# Histidine phosphatase family protein from Alteromonas: substitutions in a minibinder

Target, histidine phosphatase family protein (Alteromonas): MITTNLFRNVLLLLLLSGAGNHAMAYDVYLTRHFEKQSQSADPELTAKGHWRAKQLINLLEDAEIARIYSTQYLRTQQSVAPIAKQLNLEVEIYPADNLQALADQIKTKQLNVLVVGHSNTIPPLISLLGGKSKAMAEEDFGELFKLQIVEGEVSSSSQLVGMDE

Starting binder: MPPLSPEELVERAAREFERLLREDPRFRNPYEALQEVYRAFRRTYPGFDLNIHFRVQRYLEEFRGGLLAFPDAR

Modelled complex:
Amino acid sequence: MITTNLFRNVLLLLLLSGAGNHAMAYDVYLTRHFEKQSQSADPELTAKGHWRAKQLINLLEDAEIARIYSTQYLRTQQSVAPIAKQLNLEVEIYPADNLQALADQIKTKQLNVLVVGHSNTIPPLISLLGGKSKAMAEEDFGELFKLQIVEGEVSSSSQLVGMDE
Amino acid sequence: MPPLSPEELVERAAREFERLLREDPRFRNPYEALQEVYRAFRRTYPGFDLNIHFRVQRYLEEFRGGLLAFPDAR
């Protein structure tokens, strides 16, 4: 009766007052794996790479990351292991040879996510998500890309992980 | 009972990975089996974190090569 209609209207107002941040806006963070050793097909991070992986916590611990995606390589998984532990999130494996499927999943779920990949996969993935990216060189480490997506409109920015102090 | 050492955890995780590949037809992709081992061991053993899981992956590469194929990536 009257209370049922008032409750529905109050609930609708509460959703409208808070829901704008959750329904149509999300952030995608993307980075290449950090500094790696050079002696194997699946090299691990260097000490510098592990240090940079820990610095990622400072940038992302309050970003409300809901999912973390990595390729299967040790260097990519290790680059996000500290932030994954901090947030108590699983590192979910995606195949590097089907970036379209990952892009589609991200657009469908519309959650704040962190993606780690490679110098040859992160730029194309940014483009598939509607962002602006440039080619990465093999010596480029530490750039964290951010795509802010609001009702399908994409704003691109980046910053360096692990500023010299 | 003392907690399992990292070495014991790696050995057990590697054996479970091989068991899943041998006995469970759901795991056609070795990375799916490795992911399942990680999830199960993280739930079962408080000391089983991503660092131990990476040691499992490295152990499998060194001693069971060919089970974890790595396409070229940069």

Every structure and every binding effect below is computed, not measured, and may turn out to be wrong.

## Q35I

Q: The first mutant changes one helix 2 residue of the starting binder, polar Q35, to isoleucine. Does computed binding go up or down?

A: It goes down, plainly, and the starting binder remains the best design so far. Q35 uses its side chain to hydrogen-bond target E90 and the backbone of target V91. Isoleucine cannot form hydrogen bonds through its side chain, which probably costs something here. The mutant's own pose is too uncertain to show what replaces them.

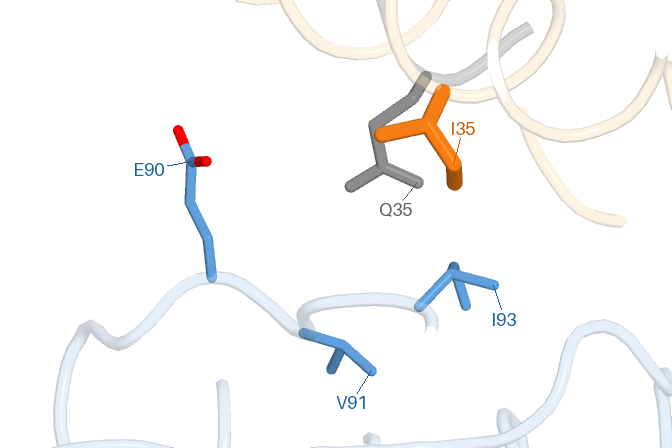
Close-up of Q35I near target residues E90, V91 and I93, with the old side chain in gray, the new one in orange and the target in blue. These views use one predicted model apiece and draw its polar contacts as dashes; the text follows the consensus of the predictions, so the two can differ.

## F54M and L68F

Q: Two helix 3 substitutions come together: F54M swaps an aromatic side chain for a flexible one, and L68F does the reverse. What is the predicted effect?

A: Positive, and large. Both substitutions are carried forward. M54 still covers target L74, Q77 and Q78, though it loses A81, while residue 68 has no steady target contact before or after. Elsewhere, binder Y38 gains contact with target E90 and V91, and binder R42 with E90. The contacts do not show which substitution deserves the credit.

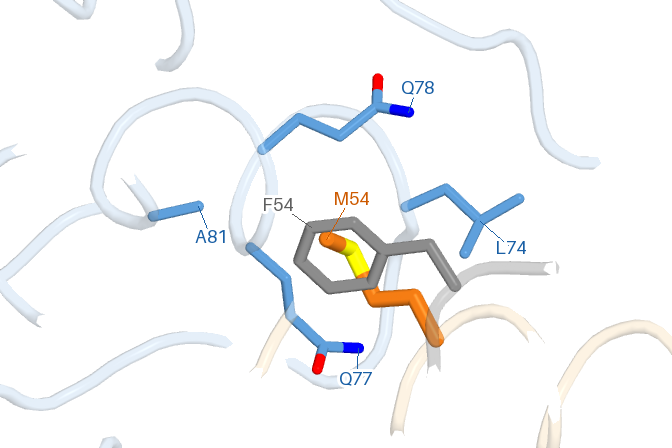
Close-up of F54M beside target residues L74, Q77, Q78 and A81.

## Y31R and Q35I

Q: Q35I returns in the new background, now with a second helix 2 substitution, Y31R. How does the pair fare?

A: Computed binding goes up, so both substitutions join the best design so far. The binder shifts in its predicted pose. R31 keeps touching target Q72 and adds contact and a hydrogen bond with target Y73, while I35 gives up its hydrogen bonds and settles against Q72, I93 and P95. A greasy side chain plausibly suits that new spot. Since Q35I alone did worse in the starting binder, context matters, but the background and the partner both changed, so neither can be singled out.

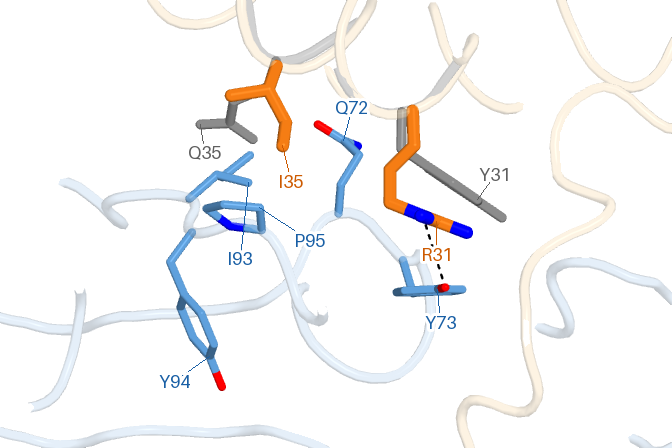
Close-up of Q35I and Y31R near target residues Q72, Y73, I93, Y94 and P95, with the old binder laid onto the new pose.

## R42A and L50A

Q: Alanine replaces R42 in helix 2 and L50 in helix 3, trimming both side chains. What does the model expect?

A: A large drop in computed binding; neither substitution is kept. In the best design so far, R42 forms a salt bridge with target E90, and L50 lies against target Q77, A81 and V91. Alanine is too small to replace either side chain, a likely reason for the loss. The mutant has no trustworthy pose, and the two effects cannot be separated.

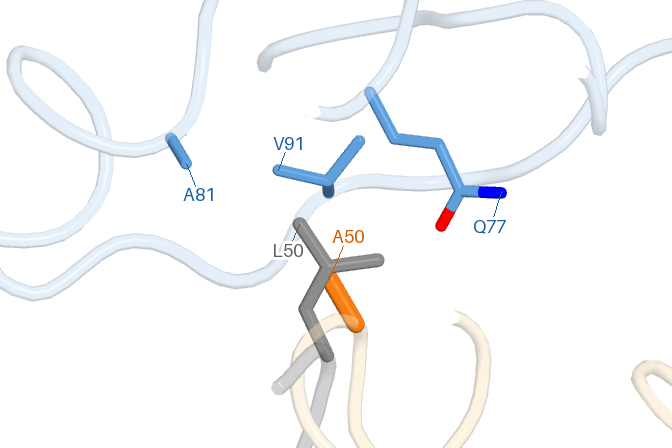
Close-up of L50A near target residues Q77, A81 and V91.

## N29P

Q: N29 sits in the loop before helix 2. What happens when it alone becomes proline?

A: The predicted effect is strongly negative, and N29 stays. This residue has no steady target contact, so lost contacts do not explain the result. Proline restricts the backbone, so the substitution may disturb the binder's own shape, but the mutant's pose is too unclear to confirm it.

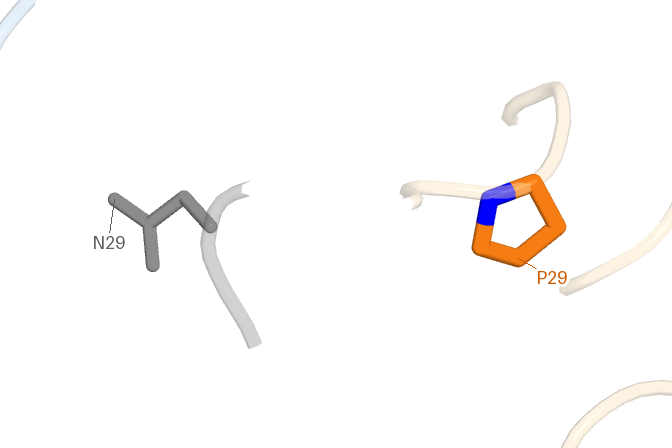
Close-up of N29P, with the mutant laid onto the earlier design's pose and no target residue close enough to be drawn.

## Y38I and R42K

Q: In helix 2, Y38I removes an aromatic ring and R42K trades one positive charge for another. Does the double mutant hold up?

A: No: computed binding falls a long way, and both substitutions are dropped. Y38 hydrogen-bonds the backbone of target V91 and rests on target I93; isoleucine could still offer grease, but not the side-chain hydrogen bond. That loss may contribute. Lysine keeps the charge facing target E90, so charge alone does not account for the result, and no dependable pose shows more.

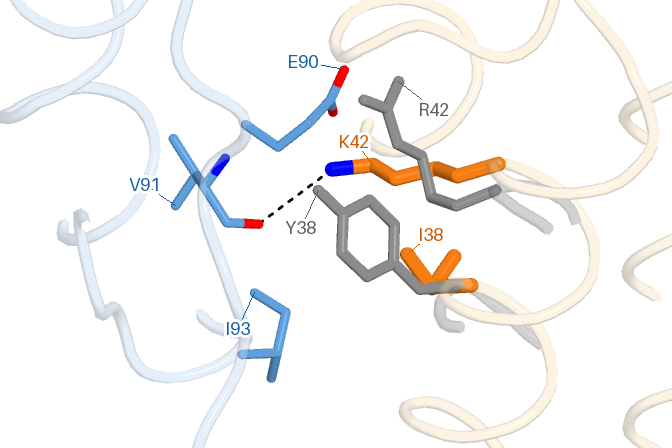
Close-up of R42K and Y38I near target residues E90, V91 and I93.

## F70I and R74Q

Q: This mutant alters the C-terminal loop twice, with F70I and R74Q. Which way does computed binding move?

A: Sharply down, leaving the best design so far unchanged. F70 loses its contact with target Y73. Residue 74 loses its backbone hydrogen bonds to target R32, H33 and N120, keeping only a faint touch on E138. Binder D72 also loses its backbone hydrogen bond to N120 as the pose shifts. Losing this backbone network is a plausible cause, though the two substitutions remain entangled.

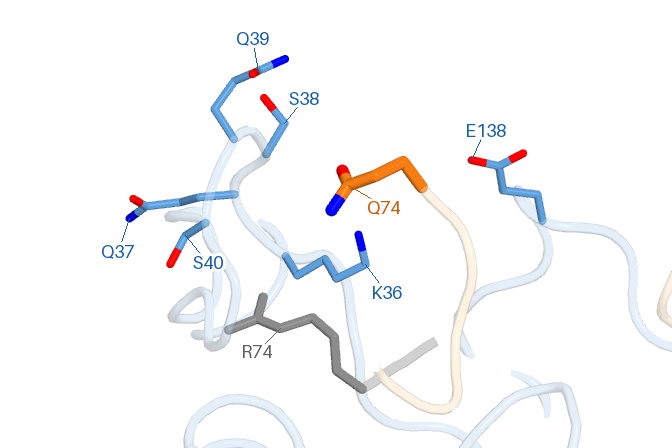
Close-up of R74Q near target residues K36 to S40 and E138, with the old binder laid onto the new pose.

## Q57T

Q: Q57 lies in helix 3. Can threonine, shorter but still polar, stand in for it?

A: Apparently not: the predicted effect is negative and large, and Q57 stays. Glutamine hydrogen-bonds target Q72 and Q77 and lies along L74. Threonine is polar too, so its shorter reach is the likelier problem. The prediction settles on no clear pose for the mutant.

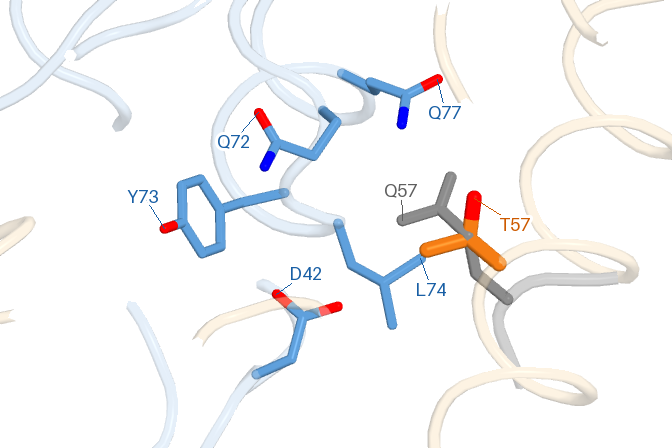
Close-up of Q57T near target residues D42, Q72, Y73, L74 and Q77.

## R74Y

Q: R74 changes again, this time alone and to a bulky aromatic. What is the outcome?

A: Computed binding goes down by a large margin, and R74 is retained. The arginine's backbone hydrogen-bonds target R32, H33 and N120, while its side chain lies against E138. Tyrosine's bulky ring may not fit the loop in that arrangement, but without a reliable pose this stays a guess.

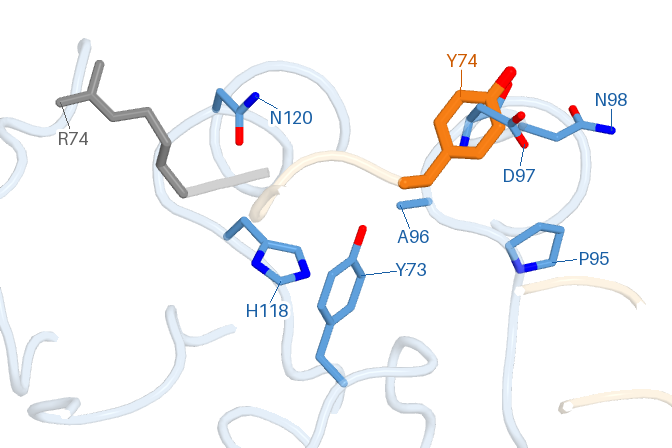
Close-up of R74Y near target residues Y73, P95, A96, D97, N98, H118 and N120, with the mutant laid onto the earlier design's pose.

## R42H and R58M

Q: Two arginines change at once, R42 to histidine in helix 2 and R58 to methionine in helix 3. How does the mutant compare?

A: Far worse, by prediction, so both arginines stay. R42 pairs with target E90, and R58 with target E44. Methionine carries no charge and histidine is usually less charged than arginine, so weakened attraction to these acids is a reasonable explanation. The pose is unresolved, and the shares of blame are unknown.

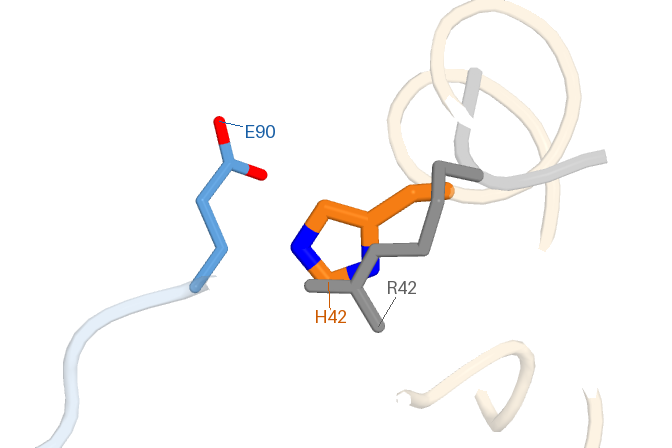
Close-up of R42H near target residue E90.

## R12L and P71D

Q: R12L lies in helix 1 and P71D in the C-terminal loop. Does the pair help or hurt?

A: It helps: computed binding goes up, and both substitutions are carried forward. Residue 12 has no steady target contact in either version. P71 has none in the best design so far, whereas D71 touches target Y73 and hydrogen-bonds it. This new polar contact may explain the gain, but R12L has not been tested apart from it.

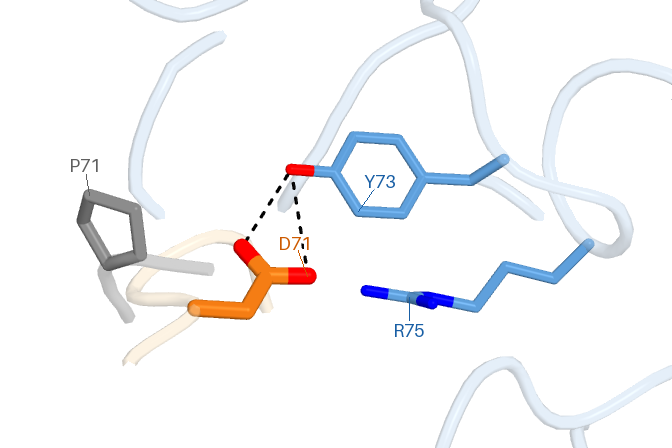
Close-up of P71D near target residues Y73 and R75.

## R28Y and A73L

Q: Both substitutions enlarge loop positions or make them greasier: R28Y before helix 2, and A73L near the C-terminus. What does the prediction say?

A: The predicted effect is strongly negative, and neither is kept. R28 has no steady target contact. Small A73 sits against target Y73 and H118, and its backbone hydrogen-bonds target R75. Leucine may be too large for that spot, but the pose is undefined and R28Y could share the blame.

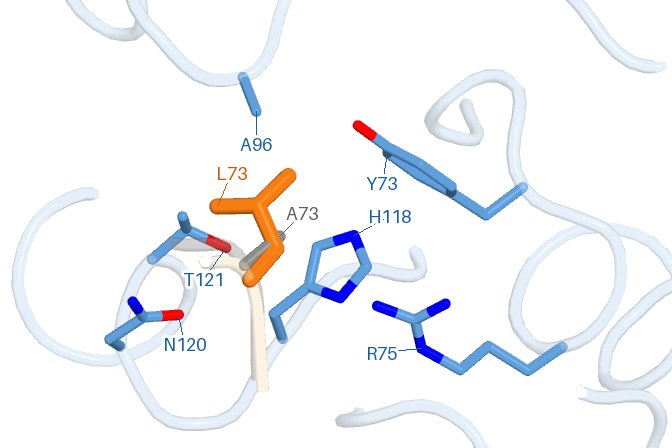
Close-up of A73L near target residues Y73, R75, A96, H118, N120 and T121.

## R31Q and H53F

Q: R31Q removes a charge from helix 2, and H53F puts a greasy ring in helix 3. Where does computed binding go?

A: Down, plainly but not drastically, so R31 and H53 remain. Q31 still touches target Q72 but loses its contact and hydrogen bond with target Y73. F53 moves from Q72 to Q77 and gives up a hydrogen bond to Q72, which its side chain cannot make. Fewer polar links probably hurt, though either substitution could dominate.

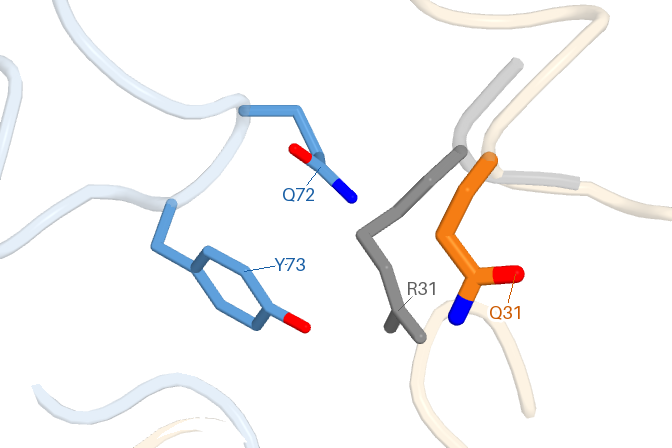
Close-up of R31Q near target residues Q72 and Y73.

## R42Q and D72E

Q: R42 becomes neutral glutamine in helix 2, while D72E keeps the negative charge in the C-terminal loop. Is this milder pair tolerated?

A: No, computed binding goes far down and the best design so far stands. Q42 hydrogen-bonds target E90 but cannot form the salt bridge, a plausible cause. E72 keeps the backbone hydrogen bond to target N120, so its contacts reveal no fault, yet D72E is not cleared by this double mutant.

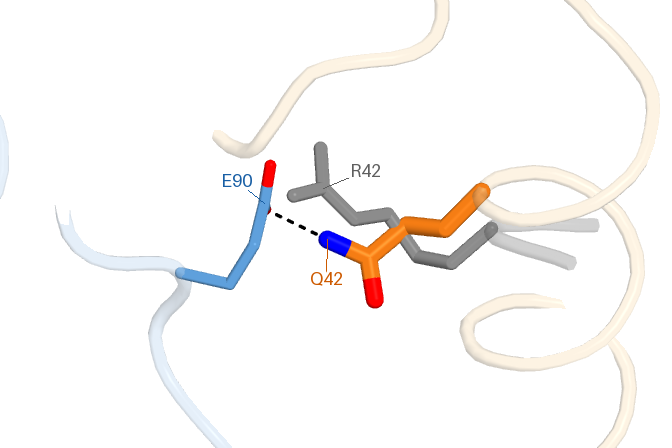
Close-up of R42Q near target residue E90.

## Q57H and D71F

Q: Helix 3 receives Q57H, and the loop receives D71F. What follows?

A: A large loss in computed binding; Q57 and D71 are both kept. Q57 hydrogen-bonds target D42, Q72 and Q77, and D71 hydrogen-bonds target Y73. Phenylalanine's side chain cannot replace the latter bond, which may matter. With no firm pose, the two contributions stay unresolved.

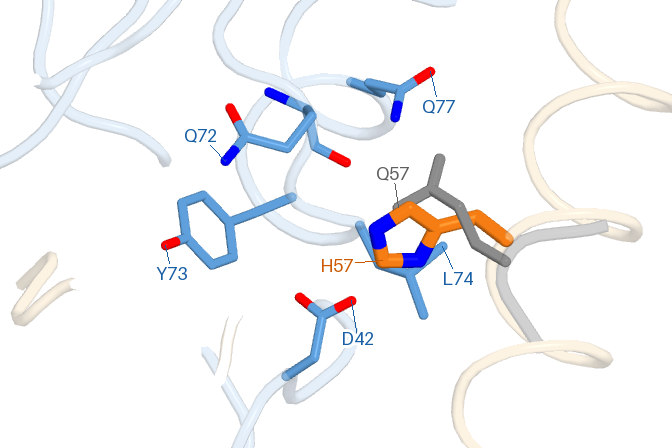
Close-up of Q57H near target residues D42, Q72, Y73, L74 and Q77.

## E61I

Q: In helix 3, acidic E61 alone becomes isoleucine. Is the predicted effect positive or negative?

A: Positive, and E61I is carried forward. E61 only grazes target A41, while I61 rests against target D42. Binder R31 also gains a salt bridge with D42. Removing a negative charge near this acidic residue probably helps.

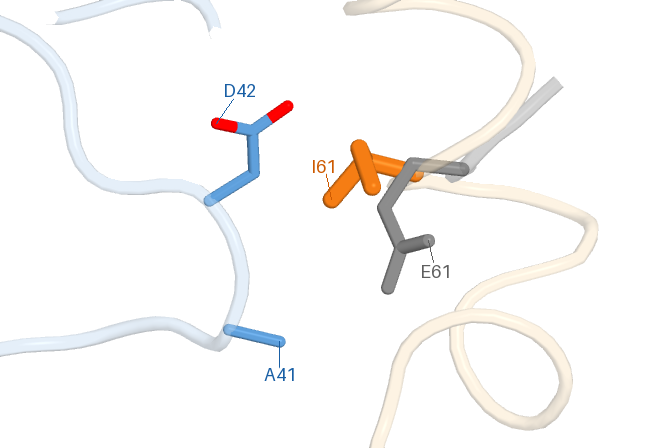
Close-up of E61I near target residues A41 and D42.

## E32T

Q: E32T removes another negative charge, this time in helix 2. Does computed binding move?

A: Hardly at all: it is about level, and E32 stays. E32 lies near target D97, a like charge, and T32 has no steady contact. Any relief from repulsion seems too small to matter.

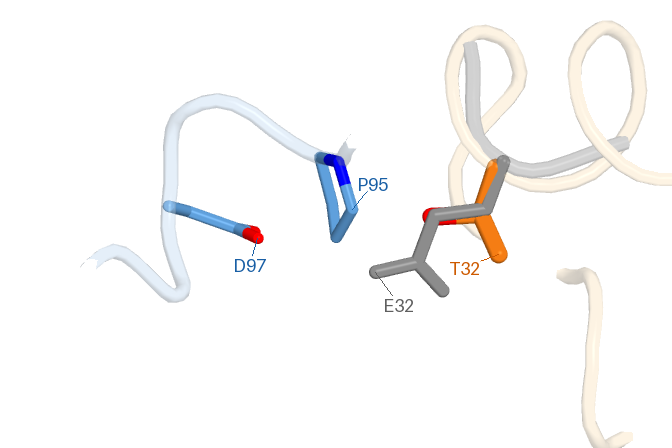
Close-up of E32T near target residues P95 and D97.

## R74T

Q: R74 now becomes small, polar threonine, with no other change. How does it compare?

A: The predicted effect is about neutral, and R74 is retained. T74 keeps the backbone hydrogen bonds to target R32, H33 and N120, adds one to S119, and its side chain bonds S119 and N120. Preserving the backbone network probably makes the swap tolerable.

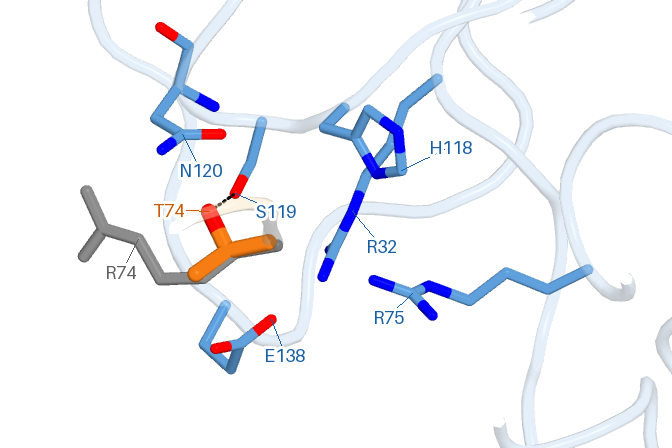
Close-up of R74T near target residues R32, R75, H118, S119, N120 and E138.

## L50F and D72Y

Q: Two aromatics arrive, L50F in helix 3 and D72Y in the loop. What is the result?

A: Computed binding goes far down, and neither is kept. L50 nestles against target Q77, A81 and V91, and D72's backbone hydrogen-bonds N120. The added bulk may fit poorly, but the pose is unclear and the blame cannot be divided.

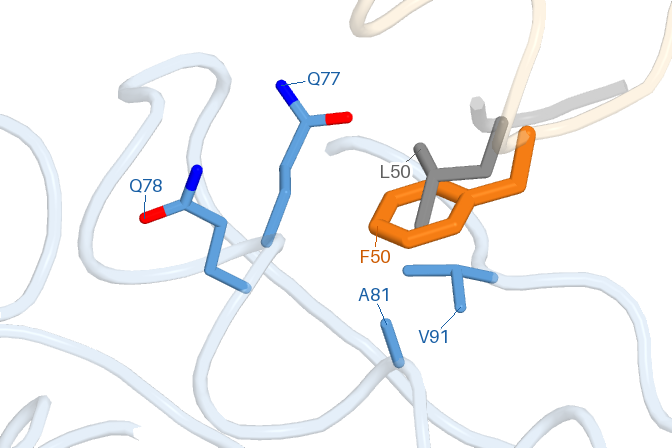
Close-up of L50F near target residues Q77, Q78, A81 and V91.

## The final design

The best design overall carries R12L, Y31R, Q35I, F54M, E61I, L68F and P71D, and its computed binding is far above the starting binder's: MPPLSPEELVELAAREFERLLREDPRFRNPREALIEVYRAFRRTYPGFDLNIHMRVQRYLIEFRGGLFAFDDAR

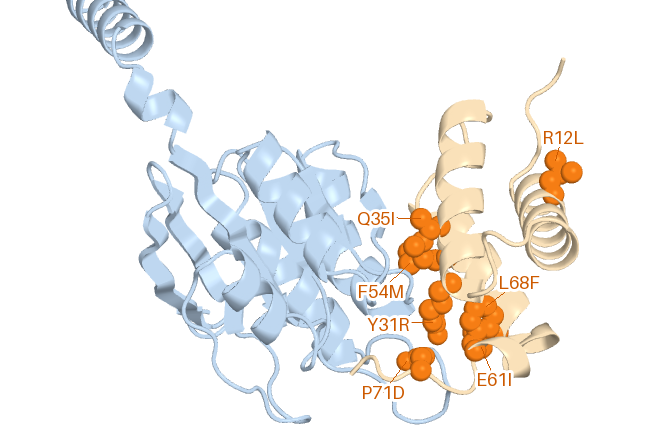
The whole final complex, with the target in pale blue, the binder in pale orange and the side chains that differ from the start as orange spheres.

## What this target wants from a binder

The predictions favor a helix 2 that mixes charge and grease. Keep arginine at 42 facing target E90: alanine, lysine, histidine and glutamine all came with large losses, though always beside another substitution. Arginine at 31 suits target Q72, Y73 and D42, and isoleucine at 35 suits I93 and P95 in the shifted pose. Y38 looks worth keeping, on less certain evidence.

On helix 3, glutamine at 57 is the clearest need, since threonine alone fails. Leucine at 50 and methionine at 54 supply grease, with the evidence again from paired substitutions. Near target D42, avoid a negative charge at 61; isoleucine is favored.

In the C-terminal loop, protect the backbone hydrogen bonds around 72 to 74. Position 74 accepts arginine or threonine but not tyrosine. Aspartate at 71 appears useful beside target Y73, and a small residue at 73 is the safer choice. Finally, avoid proline at 29, even though that residue touches nothing on the target.